Student: The target is an HTH LuxR-type domain-containing protein from Bacillota, possibly just one domain of it, with this sequence: MDGGFDRKKKLLEELSARELDVLKLIARGFSNDQIARTLFISPHTVKNHVSNIYRKMGMDDRTQVAITALRLGLVPLEKINGDG

The starting antibody Fv is: VH: EVQLQESGPSLVKPSQTLSLTCSVTGDSITNVPRSWIRKFPGNKLEYMGYISLLGASAYHPSLKSRISITRDTSKNQYYLQLNSVTTEDTATYYCASLSQGVWGAGTTVTVSS VL: DIVLTQSPATLSVTPGDSVSLSCRASQSVSDDLHWYQQKSHESPRLLIKYISKSLSGIPSRFSGSGSGTDFTLSINSVETEDFGMYFCQQSAGDLFTFGGGTKLEIK

Here is the predicted structure of the unmutated complex.
Amino acid sequence: MDGGFDRKKKLLEELSARELDVLKLIARGFSNDQIARTLFISPHTVKNHVSNIYRKMGMDDRTQVAITALRLGLVPLEKINGDG
Amino acid sequence: EVQLQESGPSLVKPSQTLSLTCSVTGDSITNVPRSWIRKFPGNKLEYMGYISLLGASAYHPSLKSRISITRDTSKNQYYLQLNSVTTEDTATYYCASLSQGVWGAGTTVTVSS
Amino acid sequence: DIVLTQSPATLSVTPGDSVSLSCRASQSVSDDLHWYQQKSHESPRLLIKYISKSLSGIPSRFSGSGSGTDFTLSINSVETEDFGMYFCQQSAGDLFTFGGGTKLEIK
């Protein structure tokens, strides 16, 4: 789908800078608690951002979101293990 | 240990662009969000904005038309540009990594003719 | 954006007094409310994170409380080293914000 990459790139443009950070950390395999510590926000606020990401990307599954972020190049594959 | 240090001019003329650099040591600048914060002479703090892990930036609404926060990952530095400054931009400017509790020492910038 | 209103603007006290500093948010910030101290000629220092969690090395006379929109920093028996500015900060929104500050000064 030649237009699929451009549409997916446009979906990322609808995310706030904070939501993009959450998405990147999900793709790195971070838990909500790890995301919270990295971004200086509570786990509750992380959950709110995750819900907004699901809504804006039209997805409802954390694994689907993570795979999409990897396919769009937000995180190199060699870094998906995170801190281990 | 993570350290942040501001650098740039201490005096800028009205209508010019204020440009500041934050040098980060002890951590990669892409690991956590990096912020610019300023304190006015009346002891008010303003969160100016930040640059994200992915290099996207978000700004205080009152500054959005004239602020830019950027980075150079190869130098481990991030930058503040504030265009069209007035005397009301006179402040002490801090770079900060709030998730790490680390602030620079601050740099005082005076906007004066 | 989320507006944080601190009161009073200035609090004049004698060392040994116990004081409370107020921070009110324009909308719920959940538990994403933090307190900073800034002494003269120093950078801000994080005292309390997530309403009530003290950082390592912060004297026990500092404590935080509140929920949702109303928050308090308490200083039990103010010491001379405590004079300075105190700011609340929220991290619930996409953009963080600071309150207007409370100046704690010697009476």

Where do they meet?

Tutor: Numbering is sequential along each chain; antibody residues carry VH or VL, and the rest are the target's. VH CDR-H2 lies along a helix bearing Ala17, Arg18, Asp21 and Lys24. CDR-H3 and the VL loops surround a target loop containing Phe40, Ile41 and Ser42. Every structure and binding outcome here is a prediction, with no experimental measurement behind it.

Student: Take VH Ser99→His with VL Tyr50→Arg. Is predicted binding stronger or weaker?

Tutor: Weaker. VH Ser99 in CDR-H3 hydrogen-bonds to the Thr38 backbone; histidine touches Thr38 and Phe40 but loses that bond. VL Tyr50 in CDR-L2 covers Phe40, Ile41 and Ser42 and bonds to the Ile41 backbone, whereas arginine keeps only Ser42. Either loss could matter, and neither substitution is kept.

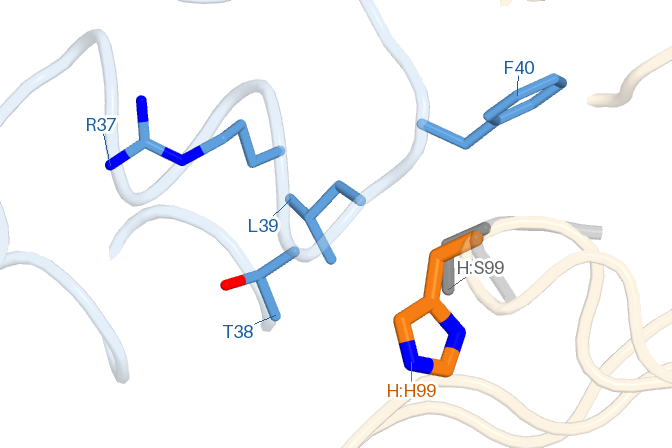
VH Ser99→His beside target Thr38 and Phe40, with the old side chain gray, the new one orange and target residues blue. Dashes in these pictures mark polar contacts in a single prediction; the text goes by what most predictions agree on, which may be fewer bonds.

Student: Is the variant with VH Leu54→Thr and VL Asp94→Glu predicted to bind less well than the starting design?

Tutor: No, better, and it becomes the best design so far. In CDR-H2, threonine keeps leucine's contacts with Leu20 and Lys24, gives up Leu74 and adds a backbone hydrogen bond to Asp21. In CDR-L3, aspartate only grazes the target, while glutamate, one carbon longer, bonds to Ser16 and the backbones of Ala17 and Arg18. Exposed backbone NH groups at a helix's start generally welcome a carboxylate, which may explain the gain, though the two substitutions can't be separated.

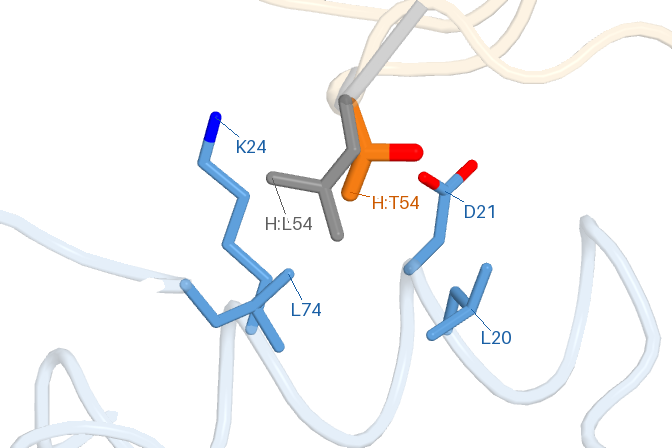
VH Leu54→Thr with target Leu20, Asp21, Lys24 and Leu74.

Student: Characterise the predicted outcome of adding VL Ser91→Thr.

Tutor: Improved binding, so it is carried forward. This CDR-L3 position keeps its hydrogen bond to the Phe40 backbone and now also rests against that residue. VL Phe96 gains contact with Phe40 too, and VH Tyr47 bonds to Arg18. Threonine's extra methyl probably tightens the fit while preserving the hydroxyl.

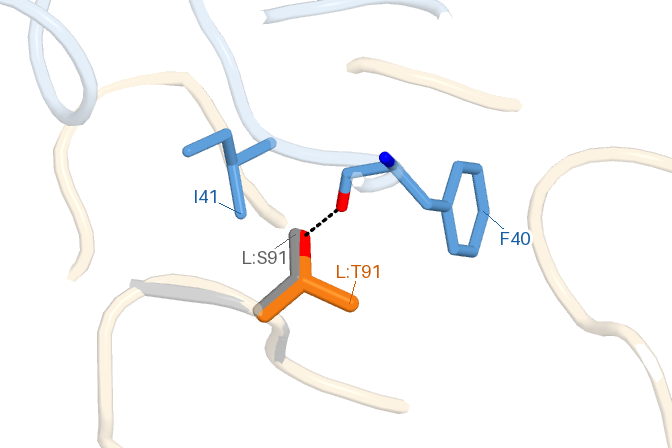
VL Ser91→Thr next to target Phe40 and Ile41.

Student: Does VH Ala56→Lys improve predicted binding?

Tutor: No, it's roughly neutral, so alanine stays. Both residues touch Ala17 from CDR-H2, and lysine adds a hydrogen bond to the Leu15 backbone. Such a bond may barely repay the cost of restraining a flexible side chain and displacing water.

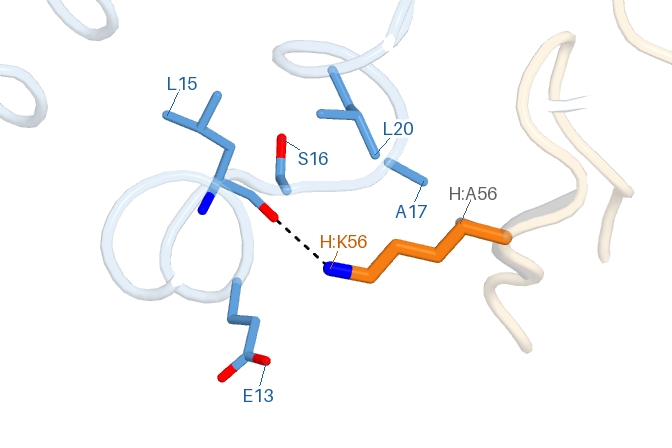
VH Ala56→Lys near target Leu15, Ser16 and Ala17.

Student: With VH Thr54→Asp and VL Thr91→Ser, is modelled binding stronger or weaker?

Tutor: Much weaker, and both are dropped. Aspartate keeps threonine's contacts and forms a salt bridge with Lys24, but it also puts negative charge near Asp21. Serine retains the bond to the Phe40 backbone without the packing, and VH Tyr47 and VH Tyr50 lose their bonds to Arg18. Repulsion plausibly compounds the loss of the helpful methyl.

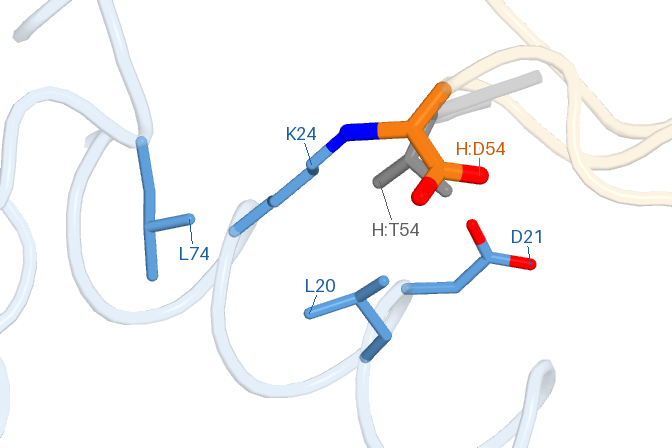
VH Thr54→Asp among target Leu20, Asp21, Lys24 and Leu74.

Student: Now pair VH Thr54→Asp with VL Tyr50→Asp. Is that expected to bind less well than the best design so far?

Tutor: Yes, far less well. VH Asp54 again pairs with Lys24 while sitting close to Asp21, and VH Ser52 loses its bond to Asp21. VL Asp50 merely brushes Ser42, giving up tyrosine's coverage of the Phe40 loop. Both are plausible culprits, and the salt bridge rescues neither variant containing it.

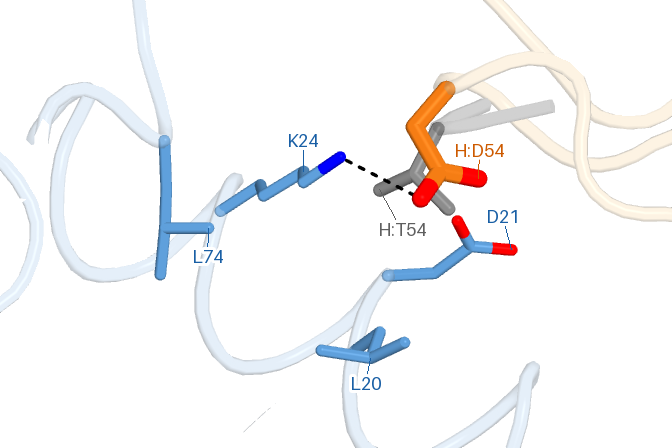
VH Thr54→Asp shown with target Leu20, Asp21, Lys24 and Leu74.

Student: How would you characterise the prediction for VL His34→Asp?

Tutor: Impaired binding, so histidine stays. Its ring, in CDR-L1, lies against Phe40, which aspartate hardly reaches. VL Lys49 picks up contact with Phe40, but VL Asp32 loses Ile41 and two bonds to Arg18 disappear. A short, charged side chain is probably a poor wall for a pocket holding an aromatic ring.

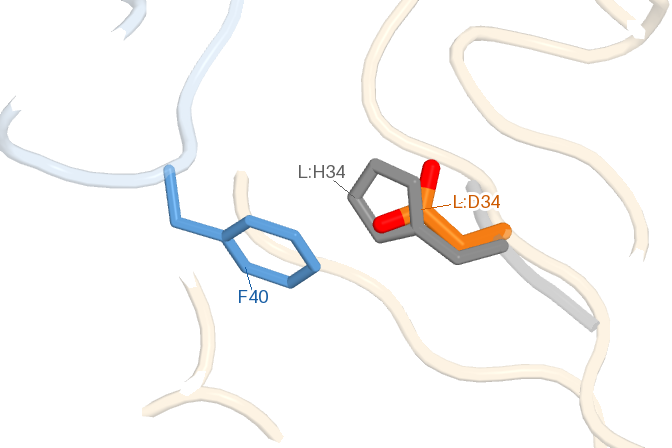
VL His34→Asp beside target Phe40.

Student: Does VH Asn31→Gln improve computed binding?

Tutor: No, it makes little difference and isn't kept. Either amide only skims Thr38 from CDR-H1, so the added length finds no partner.

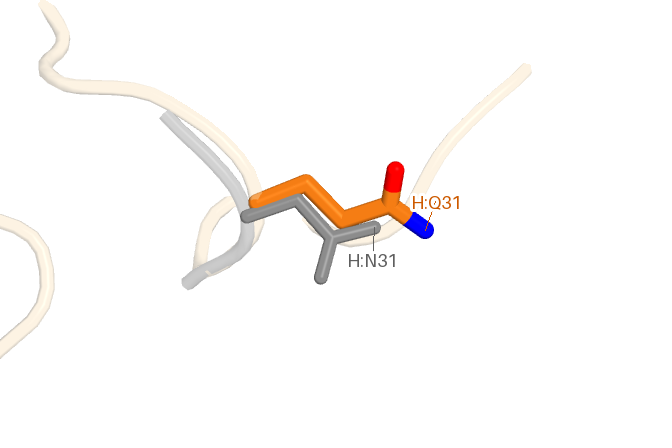
VH Asn31→Gln, with no target residue close enough to draw.

Student: Stronger or weaker in the prediction: VL Thr91→Ser with VL Glu94→Asp?

Tutor: Weaker, so both reversals are discarded. Serine again gives up packing on Phe40, as does VL Phe96. Aspartate keeps just its own backbone's bond to Arg18, losing those to Ser16 and the target backbone. That suggests glutamate's reach matters, since the charge is the same, but serine alone could account for the decline.

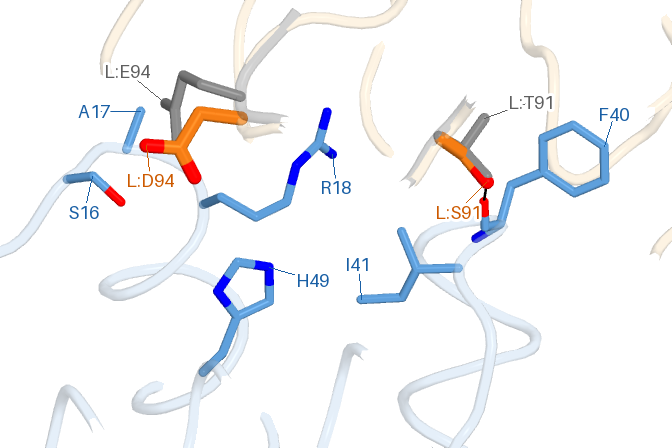
VL Glu94→Asp and VL Thr91→Ser with target Ser16, Ala17, Arg18, Phe40, Ile41 and His49.

Student: Is VL Asp32→Gln predicted to bind less well than the best design so far?

Tutor: Yes, less well, and aspartate stays. From CDR-L1, both residues hydrogen-bond to Thr45 and to the side chain and backbone of Ser42. Glutamine loses contact with Ile41, however, and more distant bonds to Ser16 and Arg18 go too. A compact carboxylate may hold these donors more firmly, or the longer side chain may nudge the whole fit.

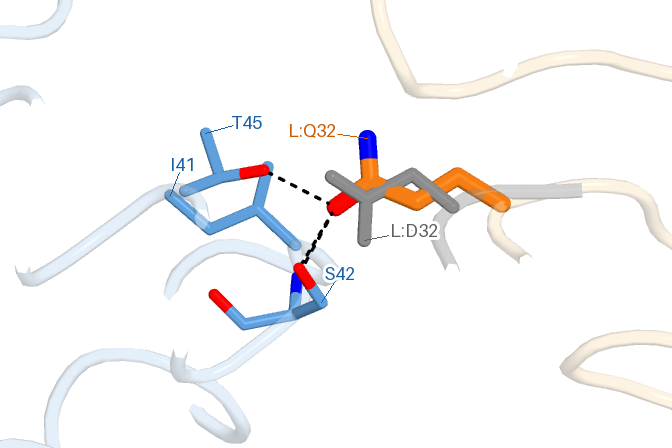
VL Asp32→Gln near target Ile41, Ser42 and Thr45.

Student: Characterise the modelled effect of VL Tyr50→His with VL Phe96→Gly.

Tutor: Impaired binding; neither is retained. Histidine touches only Ile41, losing Phe40, Ser42 and tyrosine's backbone bond. Glycine removes the CDR-L3 ring that spans Arg18, Phe40 and Ile41, leaving no lasting contact. Lost aromatic packing is the likely cause, though each substitution's share is unknown.

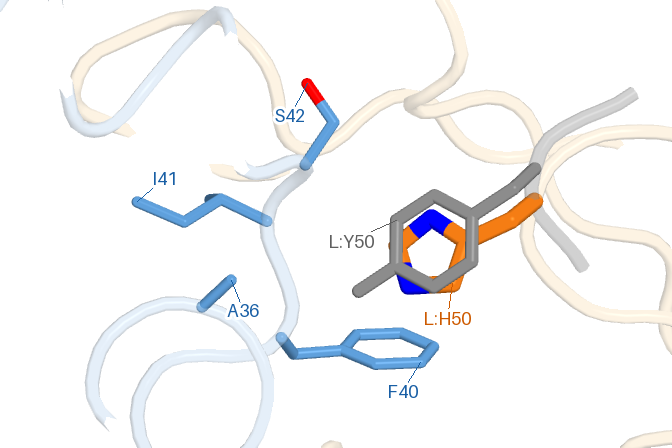
VL Tyr50→His with target Ala36, Phe40, Ile41 and Ser42.

Student: Is VL Asp31→Asn expected to improve binding?

Tutor: No, it's about neutral, so aspartate remains. This CDR-L1 residue only brushes Ser42 and His44, and asparagine brushes Ser42 alone. Neighbouring VL Ser30 gains a bond to His44 without evident benefit. Charge seems unimportant at this edge.

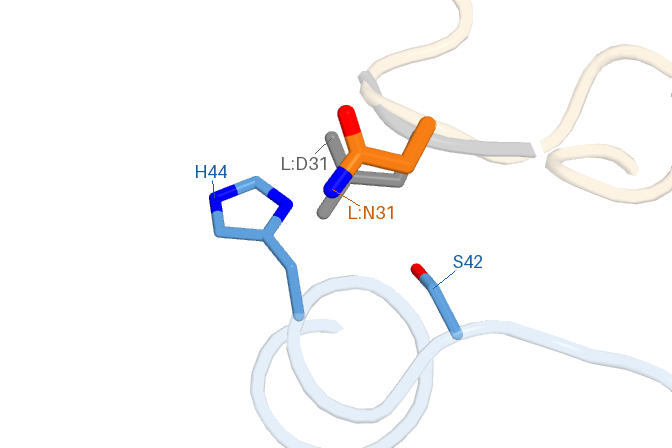
VL Asp31→Asn near target Ser42 and His44.

Student: Which word fits predicted binding for VH Ser52→Gly, stronger or weaker?

Tutor: Stronger, making this the best design so far. Serine in CDR-H2 hydrogen-bonds to Asp21, which glycine scarcely touches, and VH Tyr47 and VH Tyr50 each lose a bond to Arg18. The contacts don't explain the gain. Glycine may let the loop settle more comfortably, but that is conjecture. It also cautions against blaming earlier declines on those Arg18 bonds alone.

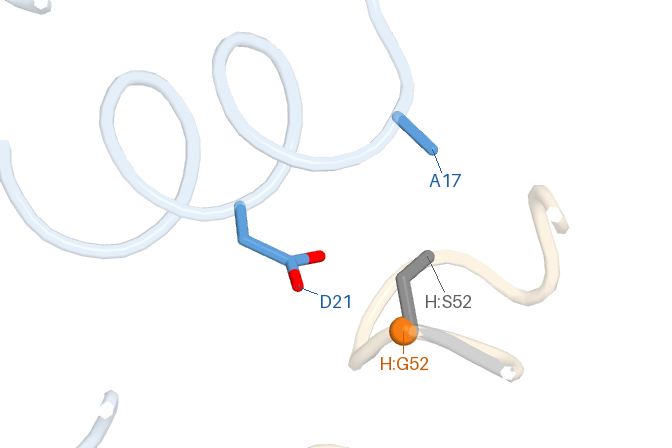
VH Ser52→Gly beside target Ala17 and Asp21.

Student: Would VH Tyr50→Ala with VH Thr54→Glu bind less well than that design, by prediction?

Tutor: Yes, far less well, so both are rejected. VH Tyr50 in CDR-H2 lies against Ala17 and Arg18 and bonds to the Arg18 backbone, while VH Thr54 now touches Leu20, Lys24 and Leu74. Neither replacement keeps a stable contact. The antibody shifts on the target, and VL Glu94 loses its bonds to Ala17 and Arg18. Removing the ring, introducing another acid near Asp21, or both may dislodge this side of the interface.

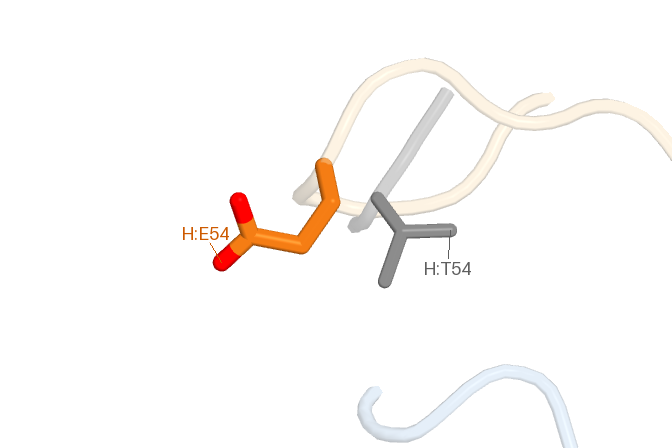
VH Thr54→Glu, with the old binder laid onto the new pose and no target residue close enough to draw.

Student: Characterise the computed outcome of VH Ala58→Ser.

Tutor: Essentially unchanged binding, so alanine stays. Both residues only graze Ala17 from CDR-H2, and the hydroxyl gains no bond to the target.

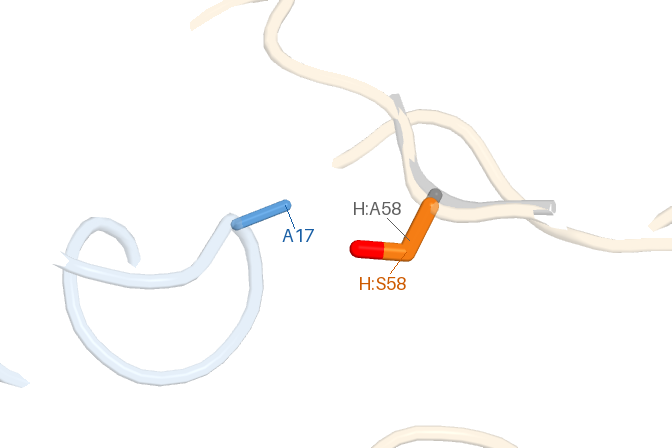
VH Ala58→Ser near target Ala17.

Student: Which design is best overall?

Tutor: The one carrying VH Ser52→Gly, VH Leu54→Thr, VL Ser91→Thr and VL Asp94→Glu. It is predicted to bind far better than the starting design, with a confidently modelled interface. Its sequence is: VH: EVQLQESGPSLVKPSQTLSLTCSVTGDSITNVPRSWIRKFPGNKLEYMGYIGLTGASAYHPSLKSRISITRDTSKNQYYLQLNSVTTEDTATYYCASLSQGVWGAGTTVTVSS VL: DIVLTQSPATLSVTPGDSVSLSCRASQSVSDDLHWYQQKSHESPRLLIKYISKSLSGIPSRFSGSGSGTDFTLSINSVETEDFGMYFCQQTAGELFTFGGGTKLEIK

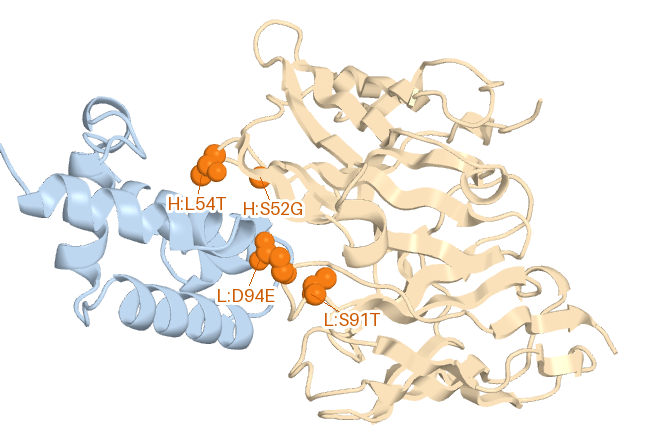
The whole final complex, with the target pale blue, the binder pale orange and side chains that differ from the start as orange spheres.

Student: So what does this target want from a binder?

Tutor: The predictions favor enclosing Phe40 and Ile41 with rings and nonpolar surface, from VL His34, VL Tyr50, VL Phe96 and VH Leu98. Small hydroxyl residues suit the nearby backbone: VH Ser99 at Thr38, and VL Thr91, which also packs against Phe40. Ser42 and Thr45 prefer the short carboxylate of VL Asp32.

Along the helix, they favor VL Glu94 reaching Ser16 and the adjoining backbone, VH Tyr50 against Ala17 and Arg18, glycine at VH 52 and uncharged threonine at VH 54. Support for the threonine, the glutamate and both tyrosines comes from paired substitutions, so it is less certain.

They argue against shrinking the aromatics, putting charge against Phe40, or placing an acid at VH 54, where Lys24 offers a salt bridge but Asp21 lies close by. The substitutions tried at VH 31, 56 and 58 and VL 31 change little, and an extra hydrogen bond alone is no promise of better predicted binding.